Designing a minibinder against a bacterial DapH/DapD/GlmU-related protein

The target is a bacterial DapH/DapD/GlmU-related protein, or possibly one domain of it. The site lies mostly near the N terminus of the sequence, along two stretches of strand and their neighbouring loops.

Target sequence: MNHPVVLRTLRPSAEIAIGEDVGISGASICAATSITIGDGTLLGANVSIVDTDFHPIESAARRYSSMPDPSEHDKVTIGPNVFIGTNTIVLKGSSIGEGSVVGAGSVIKGKFPPRSIIAGNPARVIRQFSVGDSTAHEHRVDQVGER

The starting binder has 94 residues: MQVDFIVENPDVATFIFTFGSDDDDGDEVESVSVTPTPLDPDDDDVDITVQIVRLSPNRFRIIFTIRRRDDDDDDEPVVYNLRINYVRRRRRHQ

Structure prediction before any mutation:
């Protein structure tokens, strides 16, 4: 049974941009501002990406308050060739640089550099890959188009 | 490409997709088609209009305008499967 990929937008102005050859295994992407996923990125099962708190954090009547106003600082950007492990949550304002690997079960908040191993709750950089490492696997982008 | 799209607020949803190779070999996407199908065939309470706007040779904005038929919706989501296909055109030496 295929786990569905869920795309949601919460405002008419919100956008979800998905690059070429992105693999998604039953993830949920919910945008109030802008969520961008770069080419060749793989999202593990049950990954959740959101760019909003949905309600103001400091509201005394949170149930009846409107969703916070969008901000350019709320945008979420996932670079190309990123791997995000199963059950990871990516929160508003986060960015993950190209070629990074996020460990399963992480909570991502903040800006993370490219080519890094990132993990934890709250997530942090565990180590960075060496420059010059080649991961030039043969990608059959034209042949596999549905992955 | 297939994804589930949850129909909630708002009445407009915008997605941007990049299809095929993005190299400079001159290949470009000739056309994109989007076929929304309710996940549950009995959930046909909404009208979905699809507008497809080319942004670049391989990148498209897909805009869904959603109309609920009977206005008694209390924010209950309706789920659609979106089949998104593209046709690639070879420009040089093909």
């Amino acid at each position: 049974m295929n786990h569905p990929v869920v795309l949601r937008t919460l405002r008419p102005s919100a956008e979800i941009a998905i690059g070429e050859d992105v693999g998604i295994s039953g993830a949920s992407i919910c945008a109030a501002t802008s969520i961008t996923i770069g080419d060749g990125t793989l999202l593990g099962a049950n990954v959740s990406i959101v760019d909003t708190d949905f309600h103001p954090i400091e509201s005394a009547a949170r149930r009846y308050s409107s969703m916070p106003d969008p901000s350019e600082h709320d945008k979420v950007t996932i670079g190309p060739n990123v791997f995000i492990g199963t059950n990871t949550i990516v929160l508003k304002g986060s960015s993950i640089g190209e070629g990074s690997v996020v460990g399963a079960g992480s909570v991502i908040k903040g800006k993370f550099p490219p080519r890094s191993i990132i993990a934890g709750n709250p997530a942090r950089v565990i180590r960075q890959f060496s420059v010059g490492d080649s991961t030039a696997h043969e990608h059959r982008v034209d042949q596999v188009g549905e992955r | 490409m297939q994804v589930d799209f949850i129909v909630e607020n708002p009445d407009v949803a915008t997605f941007i997709f990049t299809f095929g190779s993005d190299d400079d070999d001159g290949d470009e996407v000739e056309s994109v088609s989007v076929t929304p199908t309710p996940l549950d065939p009995d959930d046909d309470d909404v009208d979905i209009t699809v507008q497809i706007v080319r942004l670049s040779p391989n990148r498209f904005r897909i805009i869904f305008t959603i109309r609920r038929r009977d206005d008694d919706d209390d924010d209950e989501p309706v789920v659609y499967n979106l089949r998104i296909n593209y046709v690639r055109r070879r420009r040089r030496h093909q």

The binder's first strand makes backbone hydrogen bonds to target V5 and L7, and its second does the same with target I16 and I18. Binder E8 forms a salt bridge with target R8, and binder R61 with target E15. All structures and binding outcomes here are computational estimates, and none has been measured.

Each design is made from the best one so far, the incumbent, and compared with it. Substitutions always refer to the binder.

Is the predicted effect of F15D with F17Y on affinity positive, negative, or null?

Result: Strongly negative. In the incumbent's second strand, F15 rests against target L7, T9 and I16, and F17 against target I18. The variant cannot be placed reliably on the target. Putting a charged aspartate against that largely hydrophobic patch is a plausible cause, though the tyrosine may contribute. The starting design stays.

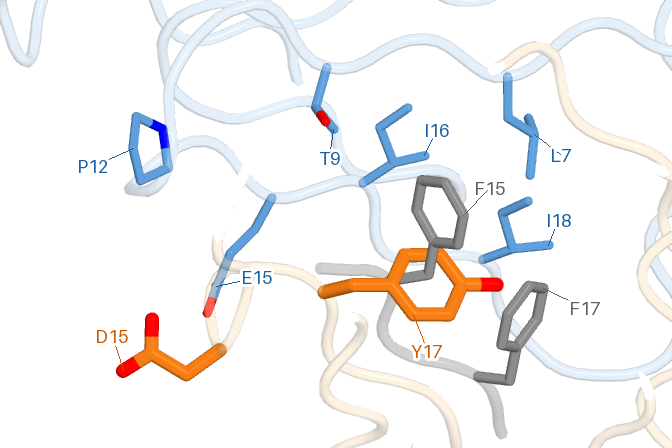
F15D and F17Y near target L7, T9, I16 and I18, with old side chains in gray, new ones in orange and target residues in blue. Each close-up shows one of several predicted models, with close polar atoms joined by dashes; a bond that most other predictions lack is treated as absent in the text.

Do I16F, F17L and R88Y together favour or disfavour binding in the model?

Result: They strongly disfavour it, and are dropped. Binder I16 pairs its backbone with target I16 and I18 and touches target A17, while R88, in the sixth strand, has no consistent contact. No dependable binding arrangement emerges afterwards. A ring may fit poorly at position 16, or leucine may cover target I18 less well than phenylalanine, but the effects cannot be separated.

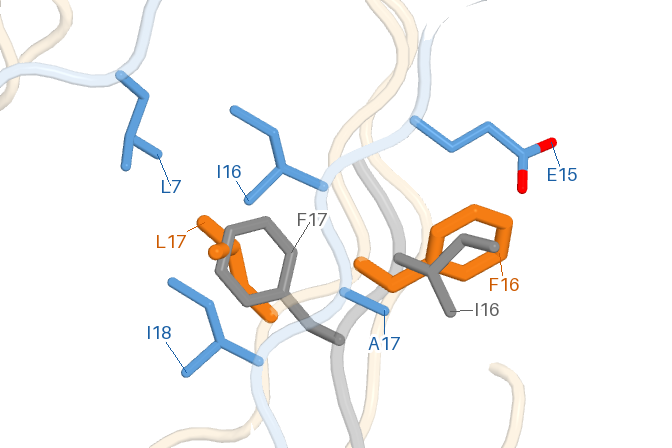
I16F and F17L beside target L7, I16, A17 and I18.

What's the predicted binding verdict on D4Y with F17W?

Result: Unfavourable, with weaker binding expected. D4, in the first strand, touches target P4 and hydrogen bonds through its backbone to target V5 and L7. With larger aromatics there and at position 17, opposite target I18, the binder's placement becomes uncertain. Either could crowd the strand pairing, and neither is kept.

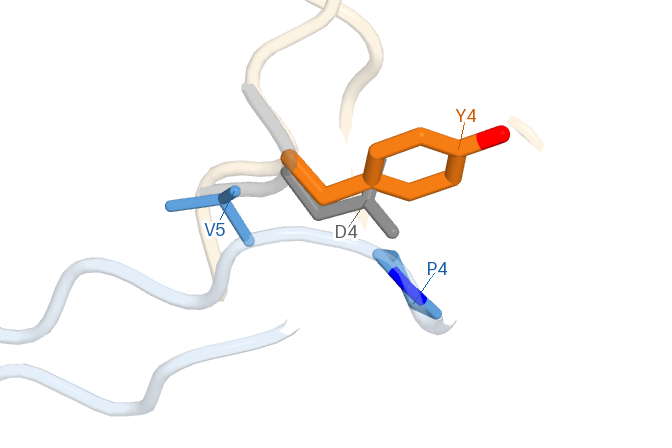
D4Y next to target P4 and V5.

Is the computed effect of E8R with F19Y positive, negative, or null?

Result: Negative, by a wide margin. E8R turns the first strand's salt-bridge partner for target R8 into a like charge. F19Y adds a hydroxyl to a loop residue that only grazes target E20. The model finds no convincing complex. Charge repulsion is the natural suspect, although it is not tested alone. The incumbent stands.

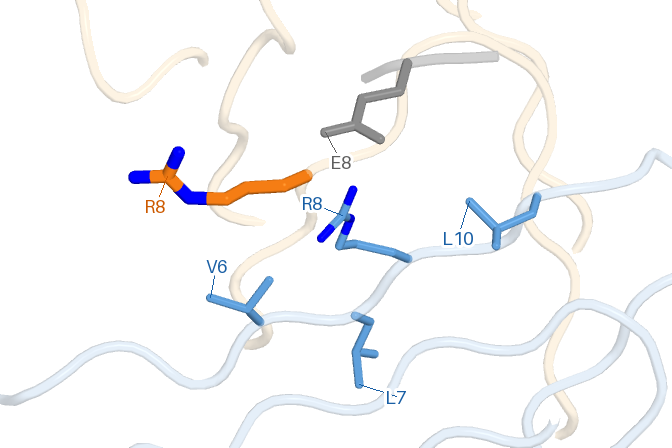
E8R near target V6, L7, R8 and L10.

Is I16W expected to favour or disfavour binding?

Result: It strongly disfavours binding and is discarded. The isoleucine lies against target A17 in the middle of the second strand's backbone pairing, and tryptophan alone is enough to leave the binder without a reliable position. Backbone hydrogen bonds need strands to approach closely, and so large a ring may get in the way.

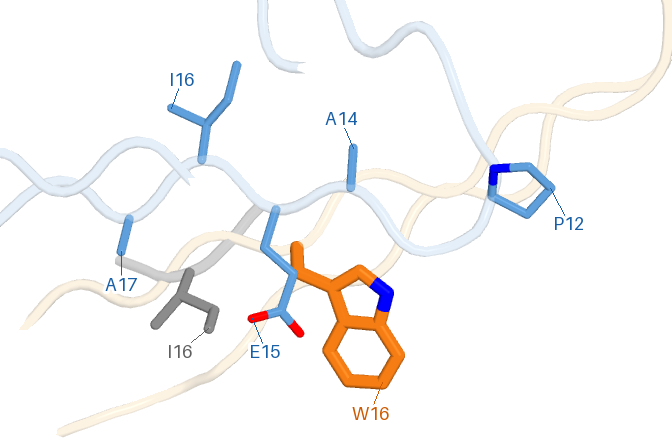
I16W near target E15, I16 and A17.

What's the modelled verdict on T14V, F17W and R88W?

Result: Unfavourable, with much weaker predicted binding. T14 touches target E15 and pairs its backbone with target I16. Valine keeps its shape but removes the hydroxyl beside that acidic residue. Tryptophan again replaces the phenylalanine on target I18, while position 88 has no regular contact to lose. The resulting complex is too uncertain to assign blame, and all three are dropped.

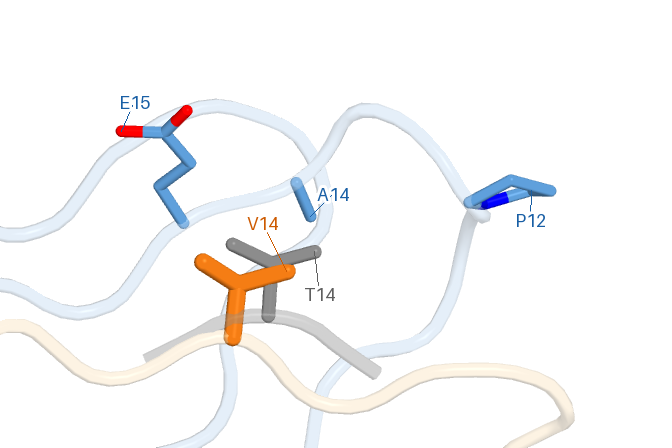
T14V beside target P12, A14 and E15.

Is the predicted effect of A13V with F19K positive, negative, or null?

Result: Negative, and large. A13, in the second strand, only brushes target T9, and F19 is similarly marginal at target E20. Lysine might seem a good match for that glutamate, yet the variant has no trustworthy docking position. Such light contacts do not explain the loss. The incumbent is unchanged.

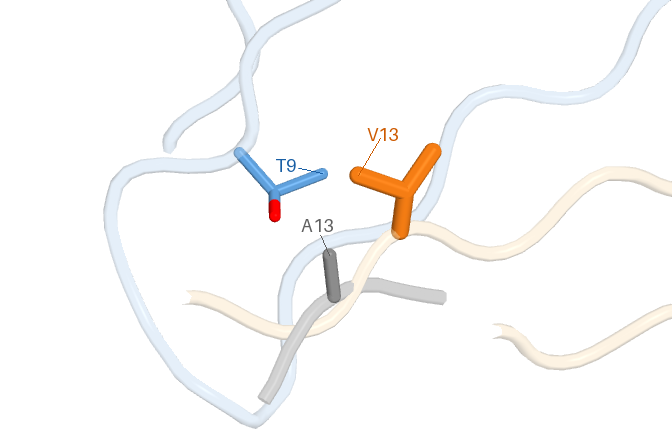
A13V beside target T9.

Does I16M favour or disfavour predicted binding?

Result: It disfavours it heavily, so isoleucine stays. The contact with target A17 and the pairing with target I16 and I18 give way to an uncertain placement. Methionine is about as large as isoleucine, so bulk alone is an unlikely explanation. Like phenylalanine and tryptophan, it lacks a branch at the beta carbon, a feature that favours strand geometry and may matter here.

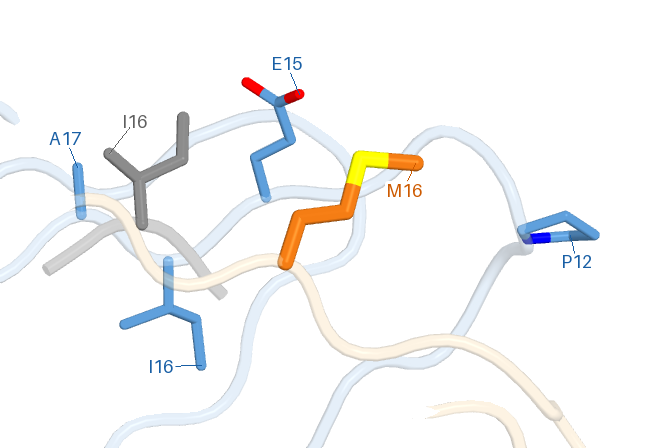
I16M near target E15, I16 and A17.

What's the computed binding verdict on P10V with A13L?

Result: Unfavourable, with far weaker binding expected. P10 sits in the loop between the first two strands, against target L10, R11 and P12. Valine removes its backbone constraint, while leucine adds bulk near target T9. No well-defined complex is predicted. A looser turn or crowding at position 13 could be responsible, and neither substitution is retained.

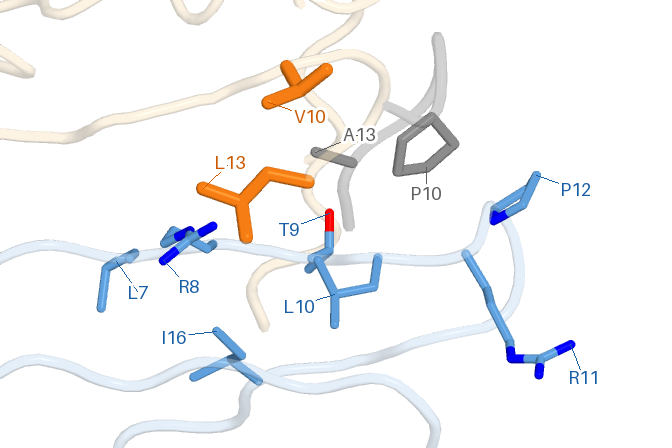
P10V and A13L near target T9, L10, R11 and P12.

Is the predicted effect of F5Y, I16V and T18K on affinity positive, negative, or null?

Result: Positive. In the first strand, F5 only skims target L7, whereas Y5 settles against target L7 and R8 and hydrogen bonds to target T9. V16 keeps the backbone pairing and the contact with target A17, and also touches target E15, which fits the idea that beta branching suits this position.

K18 preserves threonine's backbone bond to target I18 and its contacts with target G19 and E20, and its longer, positive side chain reaches target D39 to form a salt bridge. The credit cannot be divided among the three, and all enter the new incumbent.

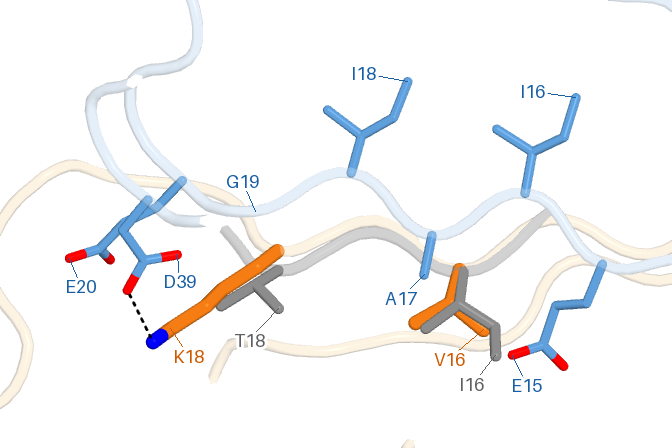
I16V and T18K alongside target E15, A17, I18, E20 and D39.

Does Y5A favour or disfavour binding in the model?

Result: It disfavours binding. Alanine loses the contact with target R8 and the hydrogen bond to target T9, and hardly reaches target L7. Binder V3 also leaves target V5, and a new bond from binder S21 to target E20 does not make up the difference. This suggests that the tyrosine side chain contributes, without separating its ring from its hydroxyl. Y5 stays.

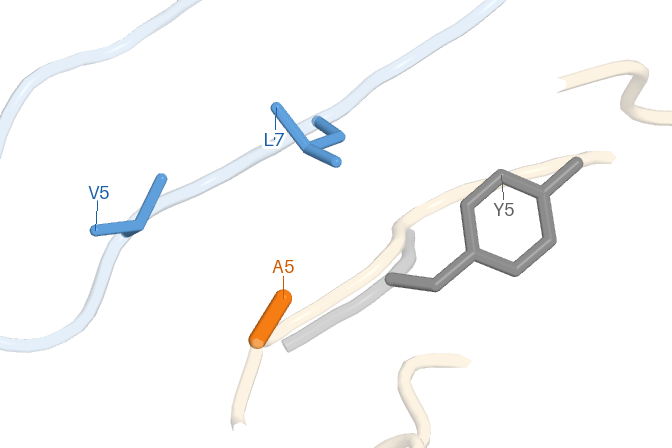
Y5A near target V5 and L7.

What's the predicted verdict on D22P?

Result: Indifferent, with no real change in binding. This loop aspartate lies near the like charges of target E20 and D39 in the starting design, but has no lasting contact in the incumbent. Proline touches target D21, while contacts slip elsewhere: binder V3 with target V5, binder Y5 with target R8, and binder P10 with target P12. The gain and losses may cancel, and D22 is kept.

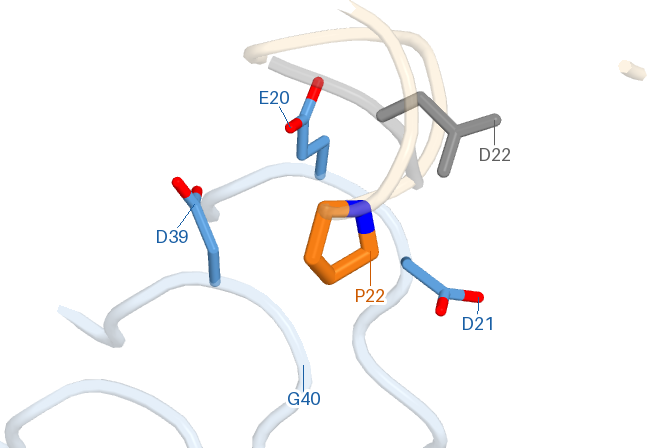
D22P near target E20, D21 and D39.

Is the computed effect of N9S on affinity positive, negative, or null?

Result: Positive. N9, at the end of the first strand, has no consistent target contact, and serine makes only a faint one with target T9. The larger changes are further along. Binder Y5 now touches target V5, while binder I6 meets target P4 and takes over from D4 in backbone bonding to target V5. Binder V3 leaves target V5 and L7. The benefit may come from this reseating of the strand, though the contacts do not show why serine prompts it. S9 joins the incumbent.

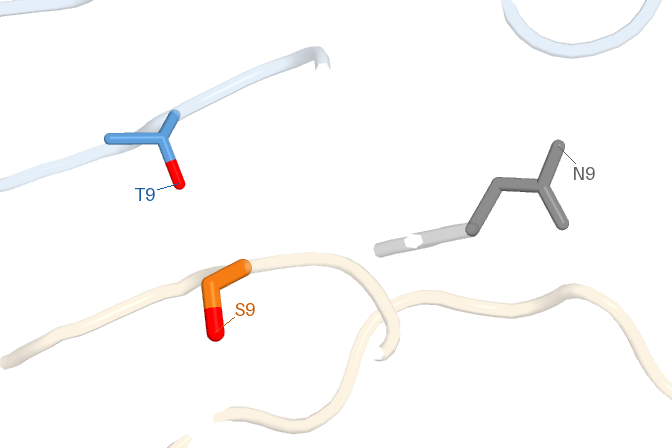
N9S beside target T9.

Are V12I and G20N expected to favour or disfavour binding?

Result: They favour it. In the second strand, isoleucine keeps valine's contact with target P12, offering a little more hydrophobic surface. In the loop after that strand, G20 scarcely meets target E20, whereas N20 lies against target D21. Binder K18 also gains a salt bridge to target E20, perhaps because asparagine steadies the loop. Neither substitution is tested alone, and both are carried forward.

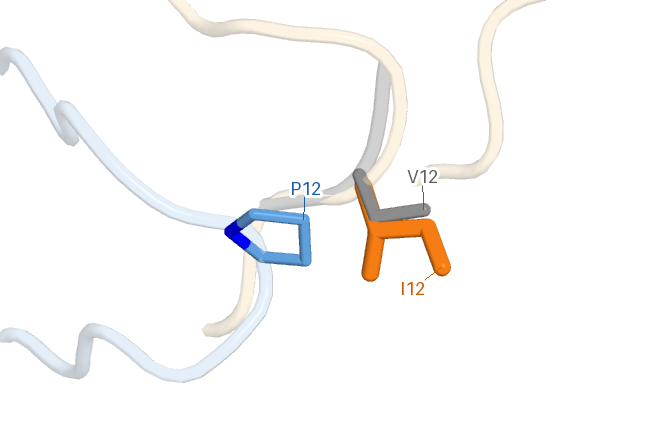
V12I against target P12.

What's the modelled binding verdict on S21N, G26D and Q51T?

Result: Unfavourable, with weaker binding predicted. The loop residue S21 hydrogen bonds to target E20, which asparagine only grazes. Binder K18 loses its bridge to that glutamate, binder N20 leaves target D21, and binder Y5 loses a contact with target I18. Positions 26, in a loop, and 51, in the fourth strand, have no regular contact before or after. S21N is therefore the likeliest cause, though indirect effects are possible. The incumbent holds.

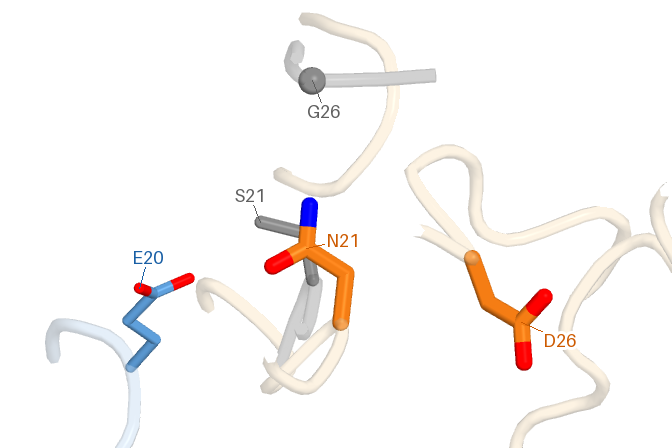
S21N and G26D, shown with target E20.

Is the predicted effect of V3R, E76T and V79R positive, negative, or null?

Result: Null. V3, in the first strand, no longer has a stable target contact, and arginine only brushes target D21. Positions 76, in a loop, and 79, in the sixth strand, make no steady contact in either form. Added positive charge seems to do little without a close partner, and the substitutions are not adopted.

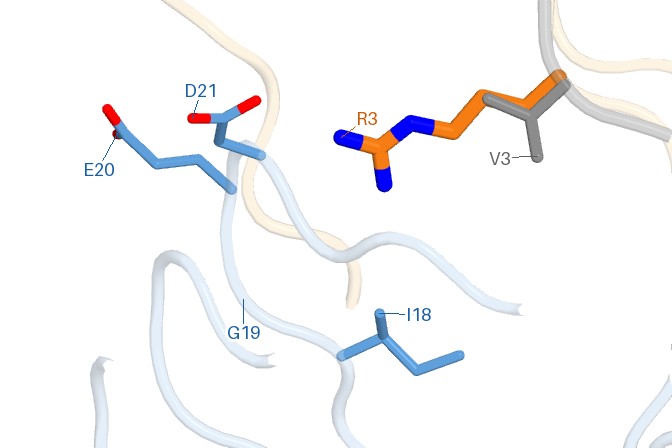
V3R near target I18, E20 and D21.

The best design overall is the one that gained V12I and G20N. It also carries F5Y, N9S, I16V and T18K, has a confidently modelled interface, and is predicted to bind far better than the start.

Final sequence: MQVDYIVESPDIATFVFKFNSDDDDGDEVESVSVTPTPLDPDDDDVDITVQIVRLSPNRFRIIFTIRRRDDDDDDEPVVYNLRINYVRRRRRHQ

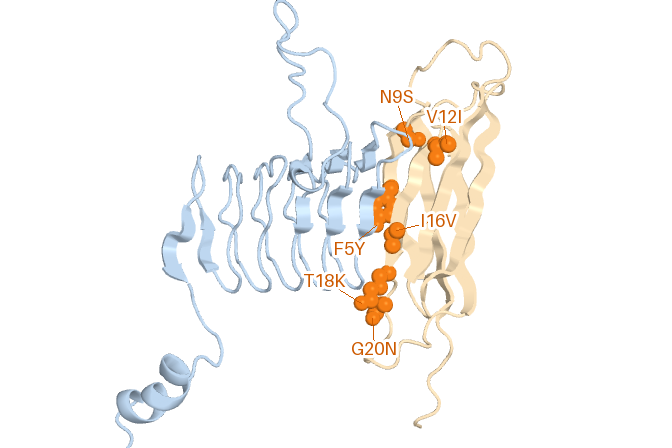
The final complex, with the target in pale blue, the binder in pale orange and side chains that differ from the start as orange spheres.

For this target, the predictions favour two backbone-paired stretches: binder I6 and E8 along target V5, L7 and T9, and binder T14, V16 and K18 along target I16, I18 and E20. Aromatics at binder positions 5, 15 and 17 cover the hydrophobic patch around target L7, I16 and I18. Position 16 appears to need a compact, beta-branched side chain. At the turn, the favoured design has a small serine at 9, proline at 10 and isoleucine at 12, the last against target P12.

Around that core, the predictions favour complementary charges and polar groups: binder E8 for target R8, binder R61 for target E15, and binder K18 for target E20 and D39, with binder S21 and N58 also hydrogen bonding to target E20 and binder N20 touching target D21.

The clearest things to avoid are tryptophan or methionine at binder position 16 and alanine at 5. On evidence from combined substitutions only, the predictions also caution against aspartate at 15, arginine at 8, larger residues at 13 or 21, and replacing P10 or F17.